The target was the large ribosomal RNA subunit accumulation protein YceD, from Pseudomonadota.

Target sequence: MSEYLKSTDYVNAYDLARDRRVISGKVRLTDMPRLREEICPTDAECVFEIKGMTAKKGWPGAVMTLAAKVPLICNHCGKPMEFPIESDVLFRFARDEKEADSIPIDDEDDTEVVVGSEKLNLMEWIEEEILLSLPYVPVHDYACKSDIEAPKQEEPKKENPFAKLKDLQGLRKN

Starting binder sequence: MTGRELLEAVIRLLRRYSKRKARQLEEVFEQFPDLDDEEIEIVLERYYERYVLRSDRMPKRYKRAFEELFEEFREERRR

Backbone model:
Amino acid sequence: MSEYLKSTDYVNAYDLARDRRVISGKVRLTDMPRLREEICPTDAECVFEIKGMTAKKGWPGAVMTLAAKVPLICNHCGKPMEFPIESDVLFRFARDEKEADSIPIDDEDDTEVVVGSEKLNLMEWIEEEILLSLPYVPVHDYACKSDIEAPKQEEPKKENPFAKLKDLQGLRKN
Amino acid sequence: MTGRELLEAVIRLLRRYSKRKARQLEEVFEQFPDLDDEEIEIVLERYYERYVLRSDRMPKRYKRAFEELFEEFREERRR
């Protein structure tokens, strides 16, 4: 667990599953380029573990466990927030897209189905899972105040962050 | 089609490949139940760019299906 994941680290998904390999370590949040665009500047890290497995029914898979504290900006008040990620995802490796499409939605194993690869990029795989764990509209889990809002008496409606974007889109269409 | 109908169609499409992607988007609808058609379009465009277009795991036909829903919605607005 003492090594940082590199963008050039790969695994054969099917060997991972067959041999029940365990891959663990940490990755800097800012080393993941898609994620870097969505978060505040940070030295924070994600700790991960990936355990290969073969299901009782015979399909190859893996369990990915992630732990991180991700710095985001609250879309309601504009101030920093820290979003905790603790996720545990069971993946099923399909052989190709046709097999993946044949696996029922809401199957009894509750798996995330992905097409396996002999050269699966670990950083890209972890990055996608972190992105999926983040809220699309980050807001504090407590009532926070926007500097631009006057207090209101009613149980607050969540402010619509998209209304201002309409105005910006209008200016850009020039 | 309305922006709500577009949103529902996109959610059904996403559920075929990832319940978590579908859930991410459902939560926006739950948080902001009064979005108008233009606001829904903005939500879906930004979602596509962030979570669909740049995803290496998502098959191209899925990305095209998303785009086709957008094209249908936009054409009806011009009428």

All structures and changes in binding described here were predicted by computation, not measured.

The first trial made the replacement Tyr51Arg in the binder's third helix, where the tyrosine had rested against the target's Leu131 and Tyr136. Predicted binding moved sharply upward, and the variant became the current lead. Arginine kept those contacts and added a salt bridge to the target's Glu38. Its long stem and charged tip probably suited a site where hydrophobic surface lay beside an acid.

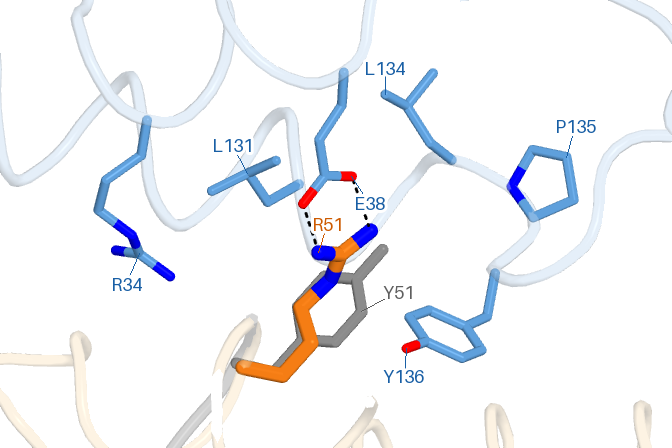
Tyr51Arg near the target's Glu38, Leu131 and Tyr136, with the old side chain gray, the new one orange and target residues blue. Here and below, any dashes link polar atoms that lie close in one sampled model; the discussion ignores those that don't recur across predictions.

The second trial paired Lys19Tyr, in the second helix, with Arg57Phe, in the loop after the third. Lys19 had touched the target's Ile105 and paired with Asp110; Arg57 had lain against Val114 and Glu128 and paired with Glu129. After these replacements, the binder showed a loss in predicted affinity relative to the current lead. Phe57 spread onto the target's Leu120, Glu124 and Trp125, but Tyr19 made little contact. Giving up the salt bridges may have outweighed the new packing, though neither replacement was tested alone.

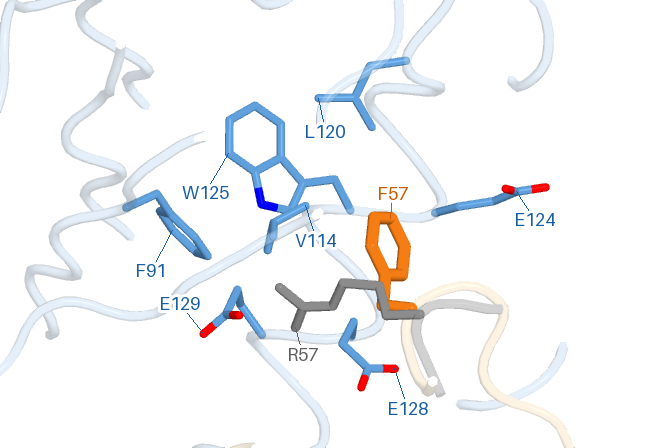
Arg57Phe among the target's Val114, Leu120, Trp125, Glu128 and Glu129.

The third trial combined Gln24Met, in the second helix, with Arg51Tyr. Gln24 had hydrogen-bonded to the target's backbone at Leu131, Leu132 and Leu134, while Arg51 had bridged to Glu38. This binder was predicted to hold the target more loosely than the current lead. Met24 lay against the target's Leu132 and Tyr136 without those hydrogen bonds, and Tyr51 bonded to the Leu131 backbone but lost the salt bridge. Undoing the earlier gain at position 51 could have explained the decline, leaving methionine's share uncertain.

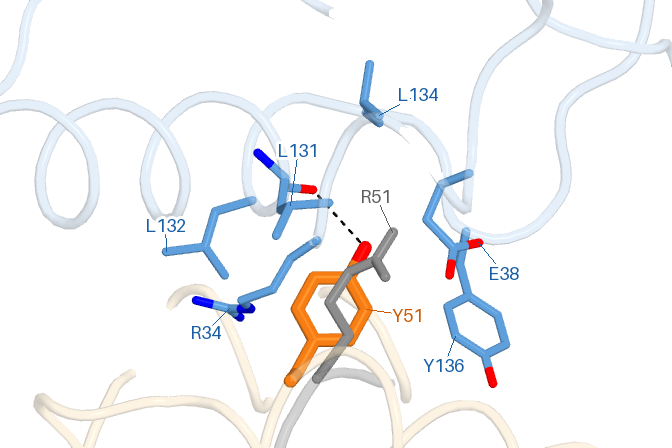
Arg51Tyr beside the target's Glu38, Leu131, Leu132 and Tyr136.

The fourth trial made Arg54His, just beyond the third helix. The arginine had paired with the target's Glu37 while lying against the like-charged Arg34. The modelled grip loosened, and the variant was set aside. Histidine, shorter and mostly neutral, still touched the target's Arg34 but formed no salt bridge, suggesting that attraction to Glu37 was worth more than relief from repulsion.

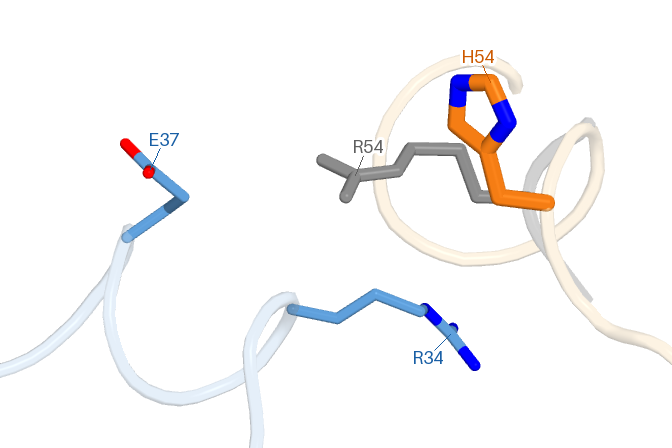
Arg54His beside the target's Arg34 and Glu37.

The fifth trial joined Tyr47Ile, in the third helix, to Arg57Lys. Tyr47 had met the target's Tyr136 through packing and a backbone hydrogen bond, and Arg57 still paired with Glu129. Predicted binding fell steeply below that of the current lead. No reliable bound arrangement emerged, so new contacts could not be read. Loss of the aromatic ring at 47 was a plausible cause, but could not be separated from the change at 57.

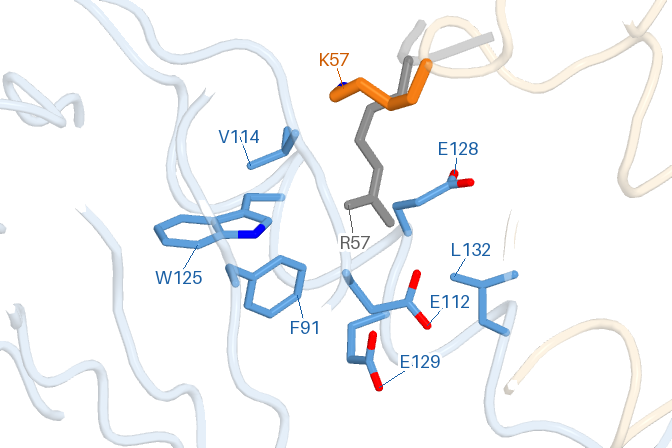
Arg57Lys near the target's Val114, Trp125, Glu128 and Glu129.

The sixth trial made Arg61Lys in the fourth helix, where arginine had formed salt bridges with the target's Glu97 and Asp101. Afterward, predicted affinity was about level with the current lead, which stayed in place. Lysine retained only the link to the target's Asp101, so a positive charge appeared sufficient here.

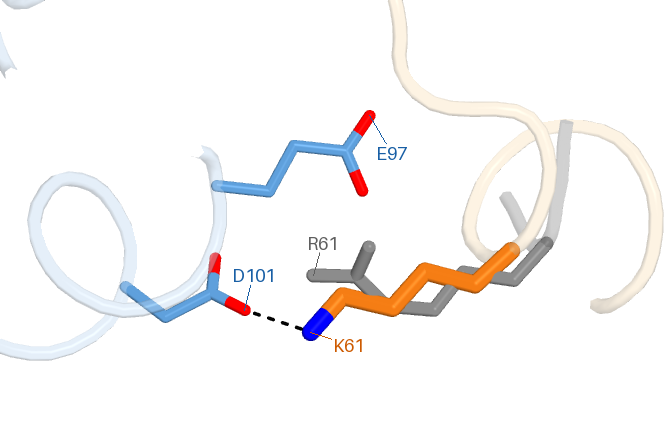
Arg61Lys beside the target's Glu97 and Asp101.

The seventh trial brought together the loop replacements Asp56Pro and Arg57Tyr. Asp56 had sat near the target's like-charged Glu124, and Arg57 had contacted Val114, Glu128 and Glu129. This binder was predicted to bind more tightly and became the current lead. Pro56 only grazed the target, while Tyr57 lay against the target's Val114, Trp125 and Glu128 without the Glu129 salt bridge. Less repulsion, a stiffer loop or aromatic packing could each have helped. Since Phe57 had belonged to a weaker variant, a ring at this position was no guarantee.

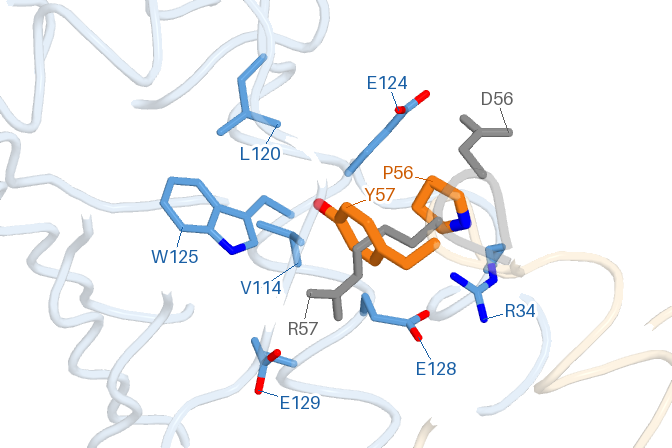
Asp56Pro and Arg57Tyr near the target's Val114, Glu124, Trp125 and Glu128.

The eighth trial made Arg16Lys in the loop after the first helix, where arginine only brushed the target's Ile105. The computed grip neither tightened nor loosened appreciably, and the current lead was retained. Lysine was just as peripheral, which probably explained why the exchange mattered little in this pose.

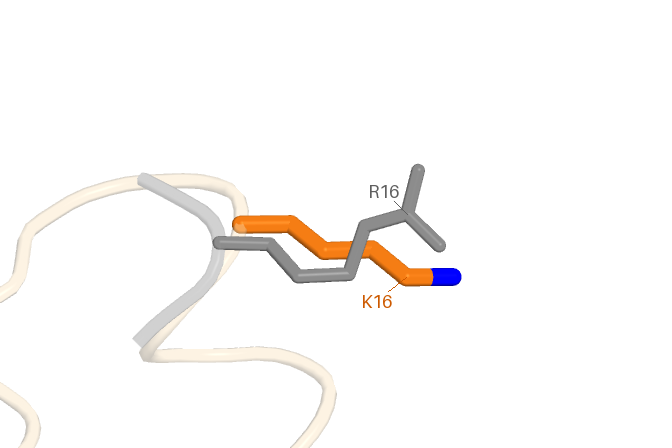
Arg16Lys, with no target residue close enough to be drawn.

The ninth trial combined Arg50Ser, in the third helix, with Arg54His. Arg50 had made a backbone hydrogen bond with the target's Arg34 and a salt bridge with Glu38, while Arg54 had paired with Glu37. The direction of predicted binding was sharply downward, and the pair was dropped. Both new residues kept contact with the target's Arg34, but neither engaged the acids. The loss exceeded that from Arg54His alone, suggesting an additional cost from serine.

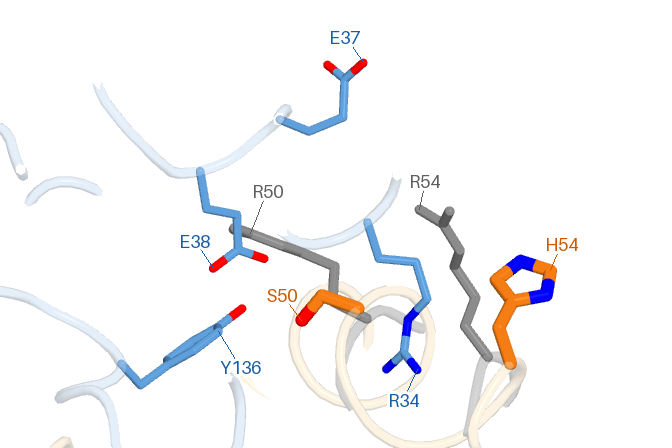
Arg50Ser and Arg54His near the target's Arg34, Glu37 and Glu38.

The tenth trial made Glu39Ile in the third helix. The glutamate had hydrogen-bonded to the target's Asn160 and paired with Lys166. After the replacement, predicted affinity was lower than the current lead's. Isoleucine touched the target's Phe162 and Lys166 without those polar bonds, and the binder's Phe32 lost some of its packing. A branched hydrophobic residue seemed poorly suited to this polar spot.

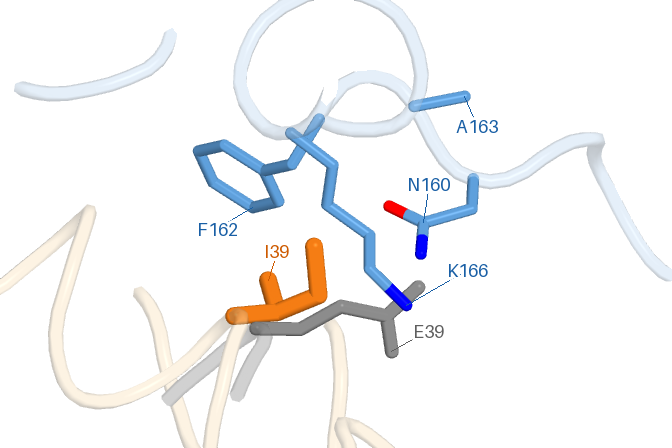
Glu39Ile near the target's Asn160, Phe162 and Lys166.

The eleventh trial paired Ser18Gln, just before the second helix, with Glu39Asp. Ser18 had scarcely reached the target's Ile105, whereas Glu39 bonded to Asn160 and Lys166. Tighter binding was predicted, and this variant became the current lead. Gln18 settled against the target's Leu132, while the shorter Asp39 gave up the polar bonds, which were evidently dispensable. The binder also shifted, letting its Arg16 hydrogen-bond to the target's backbone at Ala100 and Ile103. The gain may have come from this repositioning and could not be assigned to either replacement.

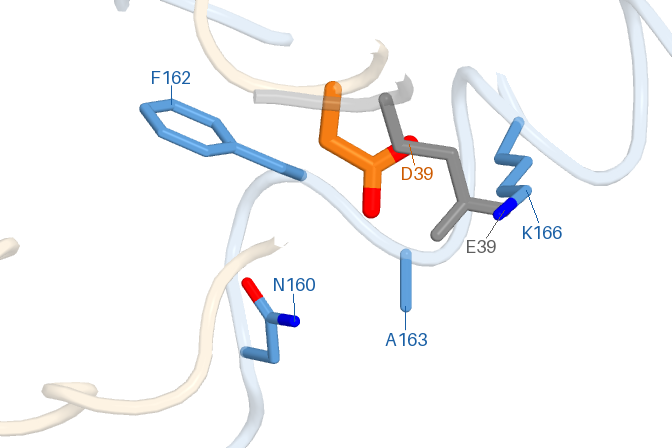
Glu39Asp near the target's Asn160, Phe162 and Lys166.

The twelfth trial joined Phe32Ser, in the loop after the second helix, to Arg51Glu. Phe32 had covered the target's stretch from Lys158 to Pro161; Arg51 had engaged Glu38, Leu131 and Leu132. The modelled grip loosened greatly, leaving the current lead unchanged. Ser32 reached only the target's Asn160, and Glu51 made little contact. Lost aromatic surface and a charge reversal in an acidic neighborhood could both have contributed.

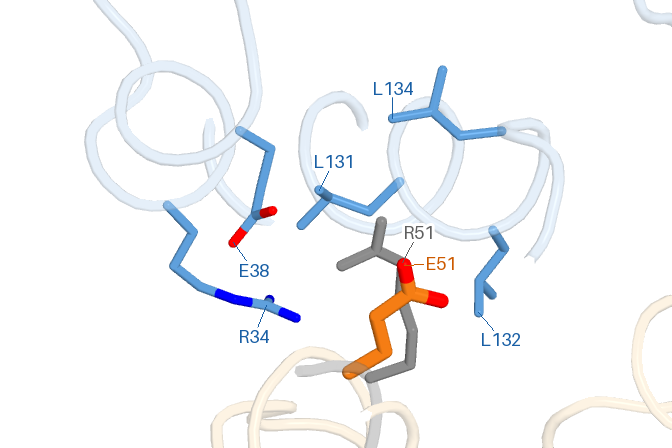
Arg51Glu near the target's Glu38, Leu131 and Leu132.

The thirteenth trial combined Glu38Val, in the binder's third helix, with Arg61Pro. The binder's Glu38 had only skimmed the target's Gln169, while Arg61 paired with Glu97 and Asp101. Predicted binding dropped far below that of the current lead. Val38 remained marginal, Pro61 touched the acids without salt bridges, and the binder's Arg16 lost its bonds to the target's backbone. Proline was the likelier cause, since it removed the charge and could disturb the helix, but it was not tested alone.

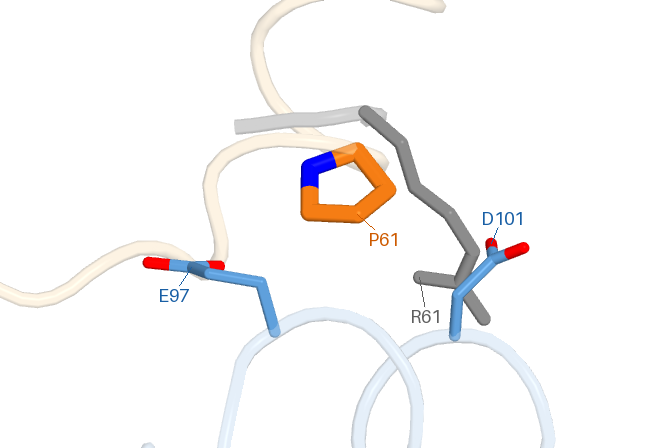
Arg61Pro near the target's Glu97 and Asp101, with the old binder laid onto the new pose.

The fourteenth trial paired Arg16Asn with Arg23Phe, in the second helix. Besides its bonds to the target's backbone, Arg16 now lay against Ile103, Ile105 and Val113, and Arg23 paired with Asp110. After these replacements, the binder showed a large loss in predicted affinity, and they were discarded. Asn16 barely reached the target's Ile105, Phe23 found no stable partner, and the pose moved. Either loss could have mattered; Arg16 had become far more involved since lysine was tolerated there.

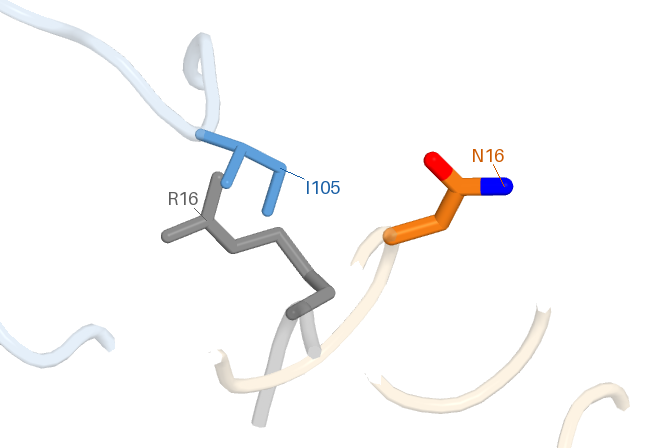
Arg16Asn near the target's Ile105, with the old binder laid onto the new pose.

The fifteenth trial made Arg50Ser alone. In the current lead, Arg50's only steady contact was a backbone hydrogen bond with the target's Arg34. The variant was predicted to bind far more loosely and was not kept. Serine preserved that bond, so local contacts did not explain the result. The binder shifted, however, and its Arg16 and Tyr17 lost hydrogen bonds to the target, suggesting that Arg50 helped maintain the overall pose.

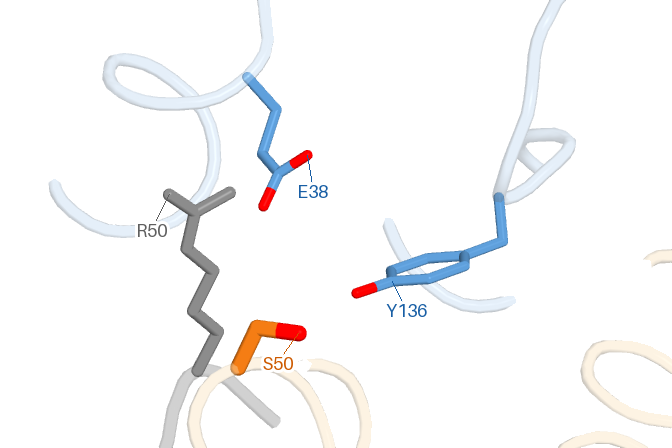
Arg50Ser near the target's Glu38 and Tyr136.

The best design overall came from the eleventh trial and carried Ser18Gln, Glu39Asp, Tyr51Arg, Asp56Pro and Arg57Tyr. It was predicted to bind far better than the starting binder, with a confidently modelled interface.

Final binder sequence: MTGRELLEAVIRLLRRYQKRKARQLEEVFEQFPDLDDEDIEIVLERYYERRVLRSPYMPKRYKRAFEELFEEFREERRR

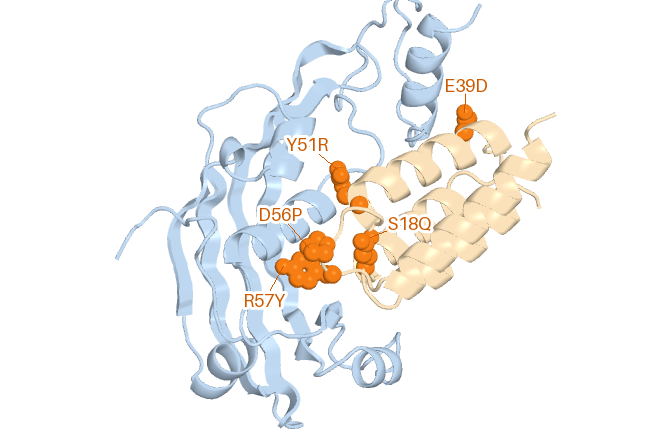
The final complex, with the target pale blue, the binder pale orange and side chains that differ from the start shown as orange spheres.

The predictions favored long, positively charged binder side chains facing this target's acids. The clearest cases were Arg51 at the target's Glu38 and Leu131, Arg54 at Glu37, and Arg50, whose value exceeded its visible contacts. Binder position 61 accepted arginine or lysine opposite the target's Asp101. With evidence only from paired replacements, the predictions also favored retaining the binder's Arg16, Lys19 and Arg23 along the target's stretch from Ala100 to Val113.

On similarly paired evidence, they favored aromatic binder residues on the target's ring-bearing surfaces: Phe32 at Pro161, Tyr47 at Tyr136, and Tyr57, alongside Pro56, at Val114 and Trp125. The binder's Gln18 and Asp39 were favored together. The changes to avoid were serine at binder position 50, histidine at 54, isoleucine at 39 and probably an acid at 51 or proline at 61.